An antibody Fv against V-type sodium ATPase subunit G

The target is subunit G of the V-type sodium ATPase from Enterococcus hirae.

Target sequence: MTYKIGVVGDKDSVSPFRLFGFDVQHGTTKTEIRKTIDEMAKNEYGVIYITEQCANLVPETIERYKGQLTPAIILIPSHQGTLGIGLEEIQNSVEKAVGQNIL

Starting Fv, numbered sequentially along each chain: VH: QVQLVQSGAEVKKPGSSVKVSCKASGGSFSNYAIHWVRQAPGQGLEWIGRIVIIFGWINYNQKFKGRATITADKSTSTAYMELSSLRSEDTAVYYCARISLLSPDDPAYWGQGTLVTVSS VL: QIQLTQSPSSLSASVGDRVTITCSASSSDGLVYWYQQKPGKAPKAWIYYDDKLQSGVPSRFSGSGSGTDYTLTISSLQPEDFATYYCQQFGNAYVTFGGGTKVEIK

All structures and outcomes here are computed predictions, untested by experiment.

The first trial changes VH Ser30 to His and VL Phe90 to Val. The starting design, the initial parent, cannot be placed reliably on the target, so its residues have no assignable contacts. The pair is neither favored nor disfavored by the calculation. Adding a ring to one loop and removing one from another leaves the placement unresolved.

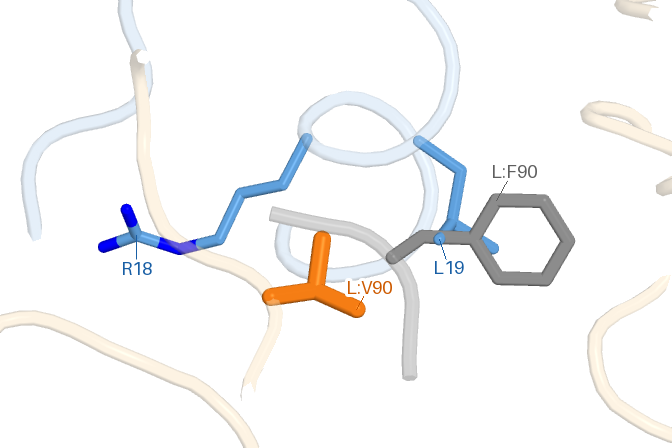
VL Phe90 to Val is shown near target Arg18 and Leu19, with the old side chain gray, the new one orange and target residues blue. Dashes in these pictures mark polar contacts in a single prediction; the text counts only contacts that most of the models share.

The second trial changes VH Asn31 to Thr, VH Val52 to Trp and VL Ala93 to Ser. The predicted effect is neutral. Even with the broad aromatic surface of tryptophan, no definite interface emerges, and the parent stays.

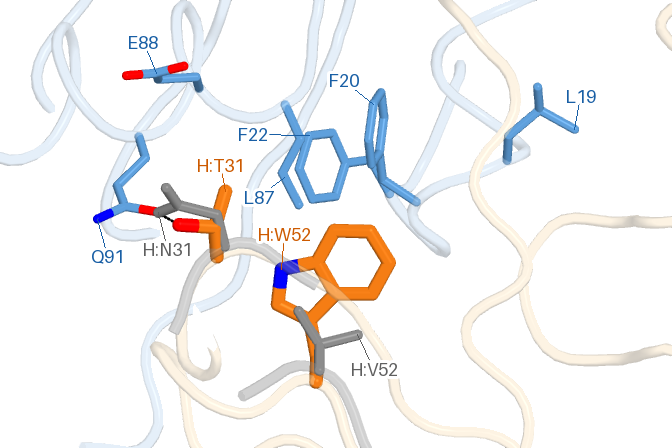
VH Asn31 to Thr and Val52 to Trp appear near target Phe20 and Leu87, with the parent overlaid on the new pose.

In the third trial, the replacements are VH Arg50 to Met, VL Ser28 to Leu and VL Gly30 to Trp. The calculation finds this design as poor as the parent. Making these loops more hydrophobic does not settle the Fv on a site.

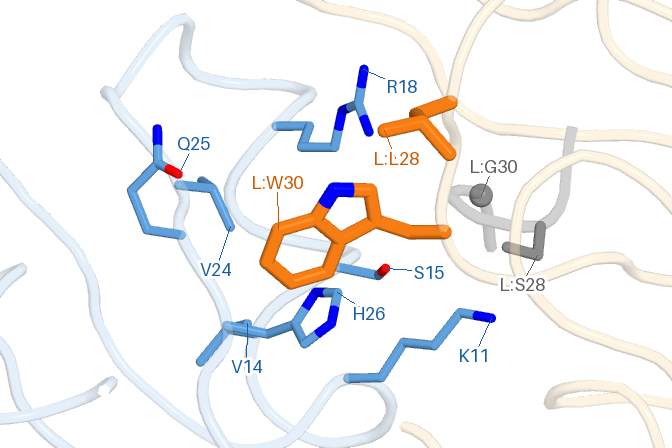
VL Gly30 to Trp and Ser28 to Leu are drawn with target Lys11, Arg18 and His26.

The fourth trial combines VH Arg50 to Phe, VH Ser103 to Asn and VL Tyr49 to Gly. The set is predicted to be neither helpful nor harmful. With an aromatic ring gained in VH and lost from VL, the orientation remains uncertain.

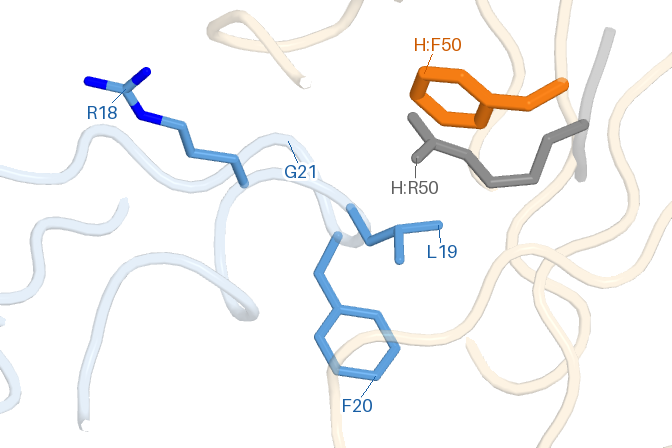
VH Arg50 to Phe is shown beside target Arg18, Leu19, Phe20 and Gly21.

The fifth trial, still from the starting design, changes VH Val52 to Met and VH Ile54 to Leu. It makes no difference to the prediction. Reshaping these aliphatic side chains in CDR-H2 yields no dependable contacts.

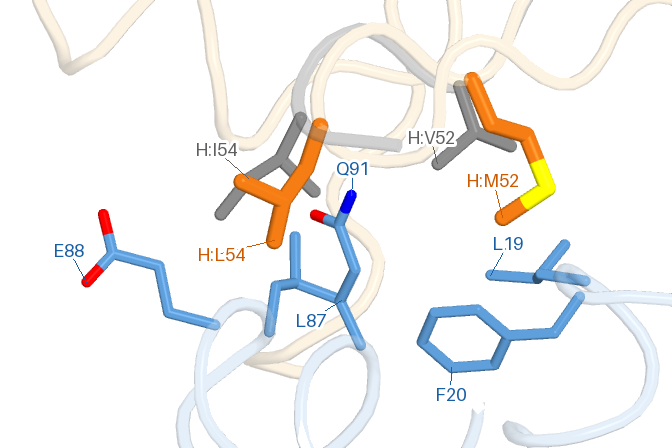
VH Ile54 to Leu and Val52 to Met appear near target Phe20 and Leu87, with the parent overlaid on the new pose.

The sixth trial changes VH Ile54 to Leu, VH Phe55 to Leu and VH Trp57 to Tyr, all in CDR-H2. The calculation favors the set, which becomes the parent. An interface can now be read: VH Leu54 rests on target Leu87, VH Leu55 meets target Phe22, Ile90 and Gln91, and VH Tyr57 lies against target Ile5 and Phe22. Smaller side chains at VH 55 and 57 may fit this largely hydrophobic surface better, although no replacement is tested alone.

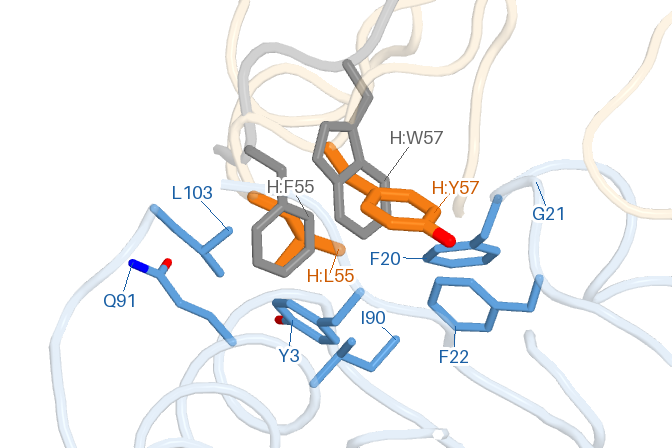
VH Phe55 to Leu and Trp57 to Tyr are drawn with target Phe22, Ile90 and Gln91.

The seventh trial returns VH Leu54 to Ile and changes VL Asp50 to Trp and VL Asn92 to Ser. VH Leu54 touches target Leu87, VL Asp50 has no consistent partner, and VL Asn92 lies against target Asp23 and Val24, hydrogen bonding to Arg18 and the Val24 backbone. The combination is predicted to be helpful and is carried forward. VH Ile54 touches target Leu87 and Gln91, and VL Trp50 covers target Lys11 and Ser15. VL Ser92 keeps only the contact with target Asp23, while the VL Gly91 backbone takes up a hydrogen bond to target Arg18. The indole's new packing against a helix plausibly contributes, but its share is unknown.

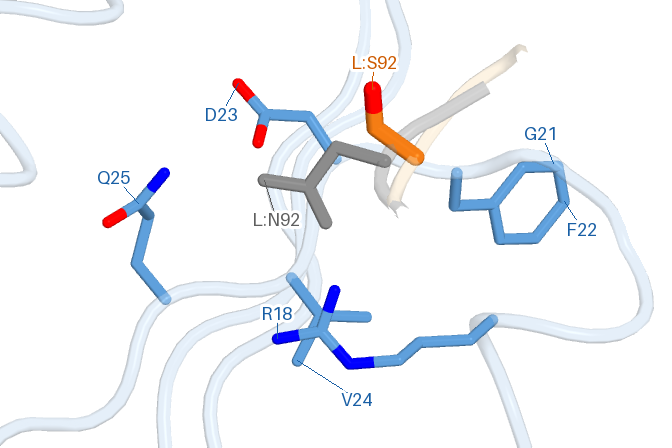
VL Asn92 to Ser is shown near target Arg18, Asp23 and Val24.

The eighth trial changes VL Ser92 to Tyr and VL Ala93 to Lys in CDR-L3. The serine touches target Asp23, and the alanine only grazes target Gly21. Favored by the calculation, this design becomes the parent. VL Tyr92 spans target Phe22 and Asp23, and VL Lys93 forms a backbone-to-backbone hydrogen bond with target Gly21. VH Arg50 gains a hydrogen bond to the target Phe20 backbone, while the VL Gly91 bond is lost. Broader packing and a better seated backbone may explain the gain, since the lysine's charge has no evident partner.

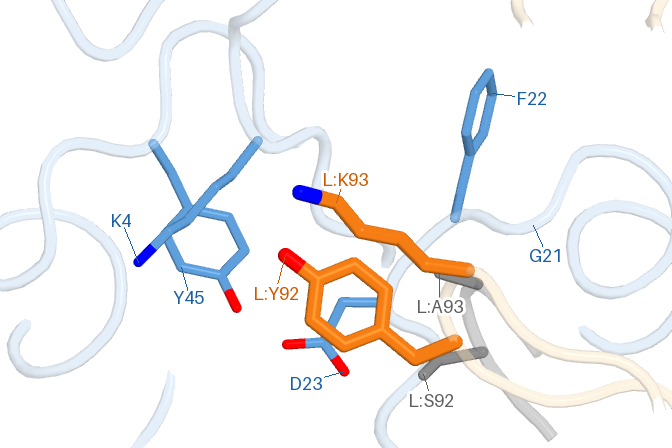
VL Ser92 to Tyr and Ala93 to Lys appear with target Gly21, Phe22 and Asp23.

The ninth trial combines VH Arg50 to Val, VH Pro104 to His and VL Tyr92 to Thr. On the target, the arginine bonds to the Phe20 backbone, the proline touches Thr82, and the tyrosine covers Phe22 and Asp23. The set is strongly disfavored, and the Fv no longer has a reliable placement. Valine cannot supply arginine's hydrogen bond, nor threonine the ring's surface, so either loss could contribute.

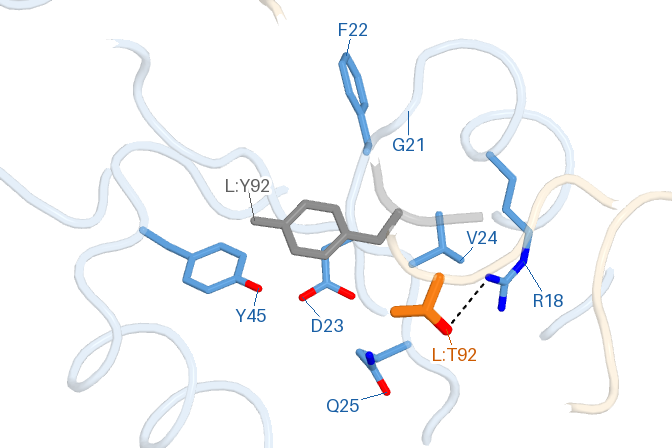
VL Tyr92 to Thr is drawn beside target Arg18, Phe22 and Asp23.

The tenth trial changes VH Ile54 to Leu, VH Leu102 to Phe and VL Leu31 to Ile. Both VH residues touch target Leu87, the isoleucine also engages target Gln91, and VL Leu31 rests on target Arg18 and Leu19. These replacements are predicted to be very harmful. The Fv shifts, taking VH Leu54 to target Val94 and Glu95. VH Phe102 packs among target Phe17, Leu83, Leu87 and Ile90, but VH Leu101 loses target Leu19 and VH Leu55 loses target Gln91. Accommodating the ring may come at the expense of the surrounding fit.

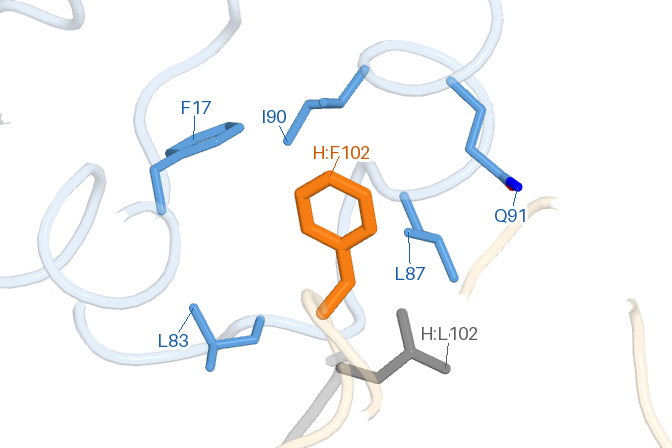
VH Leu102 to Phe is shown with target Phe17, Leu83, Leu87 and Ile90.

In the eleventh trial, the replacements are VL Leu31 to Ile, VL Tyr92 to Asp and VL Lys93 to Pro. The old residues line the target stretch from Arg18 to Asp23. The calculation strongly disfavors the result. VL Asp92 gains a salt bridge to target Arg18 and hydrogen bonds to the target backbone, but sits near the like charge of target Asp23. VL Pro93, which has no amide hydrogen, loses the bond to target Gly21, and VL Ile31 loses target Arg18. Repulsion and these losses probably outweigh the new polar contacts.

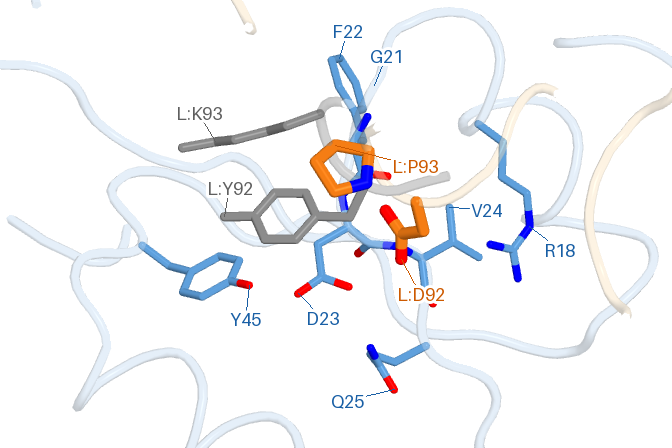
VL Tyr92 to Asp and Lys93 to Pro appear near target Arg18, Gly21 and Asp23.

The twelfth trial changes VL Phe90 to Leu and VL Tyr92 to Ser. The first ring lies on target Arg18 and Leu19, the second on target Phe22 and Asp23. Removing both is predicted to be very harmful and leaves no well-defined complex. An earlier parent held its place with VL Ser92, which suggests, without proving, that VL Phe90 matters.

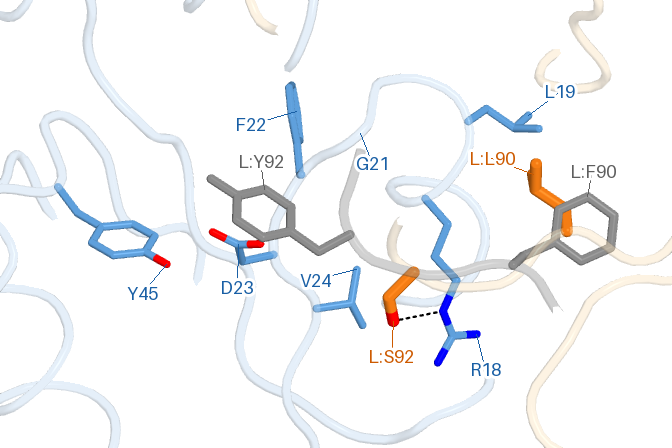
VL Tyr92 to Ser and Phe90 to Leu are drawn with target Arg18, Leu19, Phe22 and Asp23.

The thirteenth trial changes VL Asp29 to Thr and VL Leu31 to Gly in CDR-L1. The aspartate forms a salt bridge with target Arg18, and the leucine packs against that arginine and target Leu19. The pair is heavily disfavored, and the placement becomes uncertain. A likely reason is that the arginine loses a countercharge and nonpolar support together.

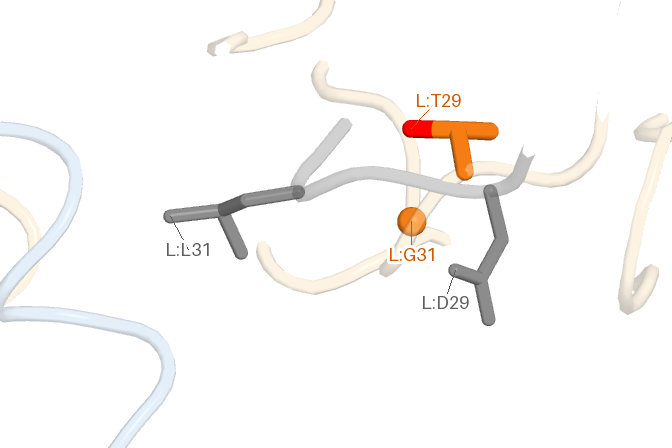
VL Leu31 to Gly and Asp29 to Thr are shown with the parent overlaid on the new pose.

The fourteenth trial combines VH Asn31 to Arg, VL Tyr92 to Ser and VL Lys93 to Pro. The asparagine touches target Leu87, and the VL pair holds target Gly21 through Asp23. The predicted effect is very harmful. VH Arg31 forms a salt bridge with target Glu95 and VL Ser92 hydrogen bonds along the target backbone, but the Fv shifts and VH Ile54 leaves target Leu87 and Gln91 for Val98. Proline again forfeits the bond to target Gly21. The added polar contacts apparently cannot repay these losses.

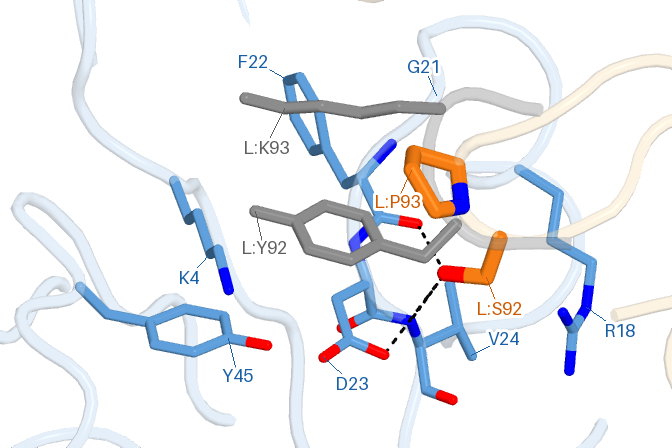
VL Tyr92 to Ser and Lys93 to Pro appear beside target Gly21, Phe22, Asp23 and Val24.

The fifteenth trial changes VH Leu101 to Phe, VL Leu31 to Ile and VL Tyr92 to Asp. VH Leu101 sits among target Leu19, Phe20 and Leu87, while the VL residues cover target Arg18, Leu19, Phe22 and Asp23. The calculation disfavors the set. In a shifted complex, VL Asp92 pairs with target Arg18, but VH Phe101 only brushes target Leu19 and VH Arg50 loses its bond to target Phe20. The rigid ring may suit this patch less well than leucine does.

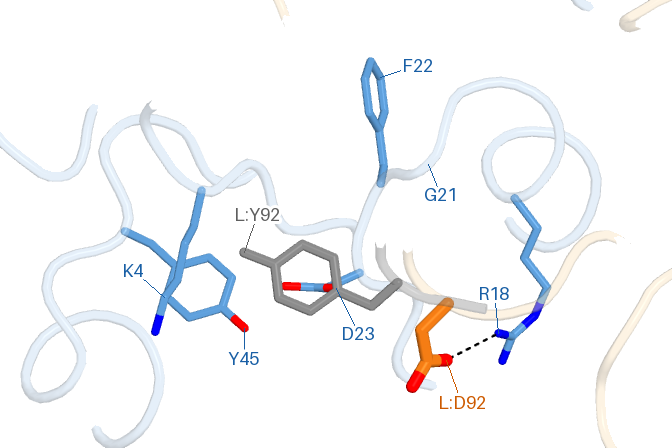
VL Tyr92 to Asp is shown near target Arg18, Phe22 and Asp23.

The sixteenth trial changes VH Leu101 to Glu and VL Lys93 to Asn. The leucine occupies that same hydrophobic patch, and the lysine's backbone bonds to target Gly21. The pair is predicted to be very harmful, with no trustworthy placement remaining. The cost of burying a carboxylate among nonpolar side chains is a plausible cause, though the asparagine may contribute.

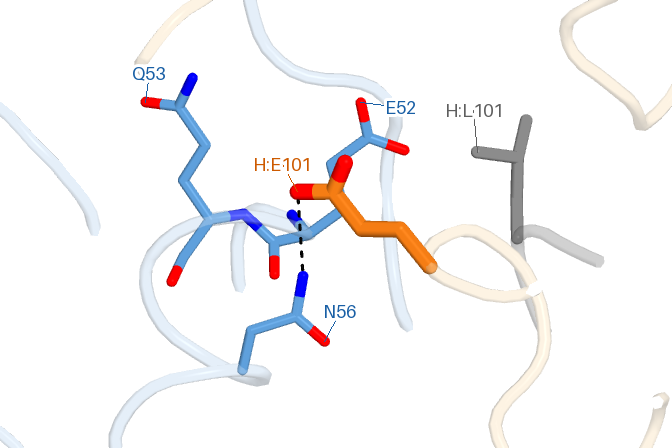
VH Leu101 to Glu is drawn with target Glu52, Gln53 and Asn56, with the parent overlaid on the new pose.

The seventeenth trial combines VL Asp29 to Gln, VL Leu31 to Ala and VL Trp50 to Gln. The old residues face target Lys11, Ser15, Arg18 and Leu19. This design is strongly disfavored by the calculation, and its contacts cannot be assigned. Removing both charge and hydrophobic bulk probably leaves VL little hold on this helical surface.

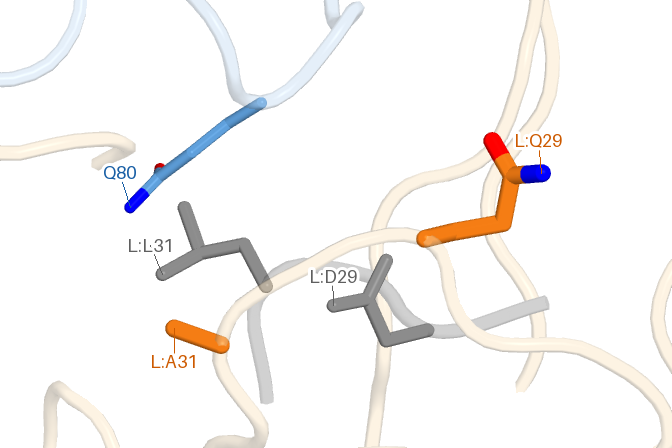
VL Leu31 to Ala and Asp29 to Gln appear with target Gln80, with the parent overlaid on the new pose.

The eighteenth trial changes VH Pro104 to Thr, VL Leu31 to Tyr and VL Lys93 to His. On the target, the proline touches Thr82, the leucine Arg18 and Leu19, and the lysine Gly21. The calculation strongly disfavors the combination, and the Fv has no clear orientation. Tyrosine may crowd the leucine's site, and losing proline may loosen CDR-H3, but no contacts are available to confirm either.

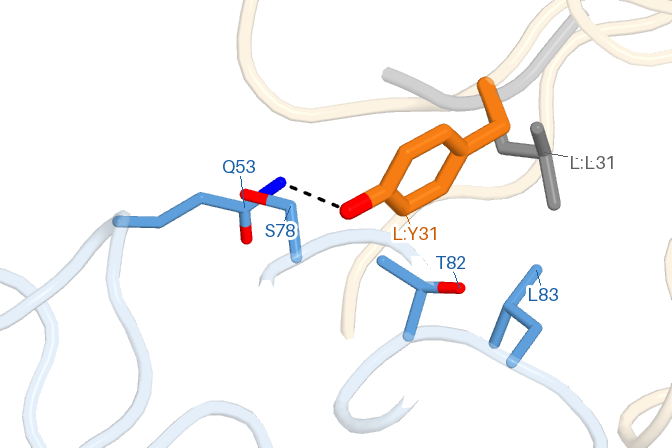
VL Leu31 to Tyr is shown near target Ser78, Thr82 and Leu83, with the parent overlaid on the new pose.

The best design overall comes from the eighth trial: VH: QVQLVQSGAEVKKPGSSVKVSCKASGGSFSNYAIHWVRQAPGQGLEWIGRIVIILGYINYNQKFKGRATITADKSTSTAYMELSSLRSEDTAVYYCARISLLSPDDPAYWGQGTLVTVSS VL: QIQLTQSPSSLSASVGDRVTITCSASSSDGLVYWYQQKPGKAPKAWIYYWDKLQSGVPSRFSGSGSGTDYTLTISSLQPEDFATYYCQQFGYKYVTFGGGTKVEIK

It carries VH Phe55 to Leu, VH Trp57 to Tyr, VL Asp50 to Trp, VL Asn92 to Tyr and VL Ala93 to Lys. The calculation strongly favors it over the start, with moderate confidence in its interface.

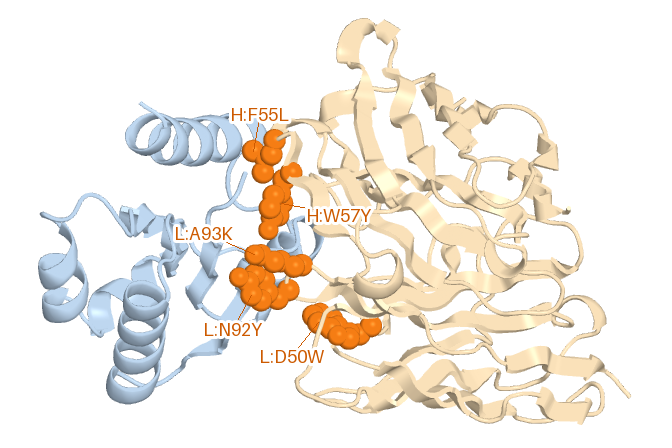
The whole final complex has the target in pale blue, the Fv in pale orange and the side chains that differ from the start as orange spheres.

Against this target, the predictions favor medium-sized aliphatic side chains on the hydrophobic surface formed by target Leu19, Phe20, Phe22 and Leu87. VH Val52, Ile54, Leu55, Ile99, Leu101 and Leu102 supply them, with VH Tyr57 alongside. Target Arg18 is best met by the charge of VL Asp29 together with packing from VL Leu31 and Phe90. Aromatic residues are favored at VL 50, over target Lys11 and Ser15, and at VL 92, over target Phe22 and Asp23. The VH Arg50 side chain and the VL 93 backbone add hydrogen bonds to the target backbone at Phe20 and Gly21.

The predictions disfavor designs with phenylalanine at VH 101 or 102, an acid at VH 101 or VL 92, proline at VL 93, or altered residues around target Arg18, although each was tried only alongside other replacements. They favor preserving the existing packing over trading it for new salt bridges.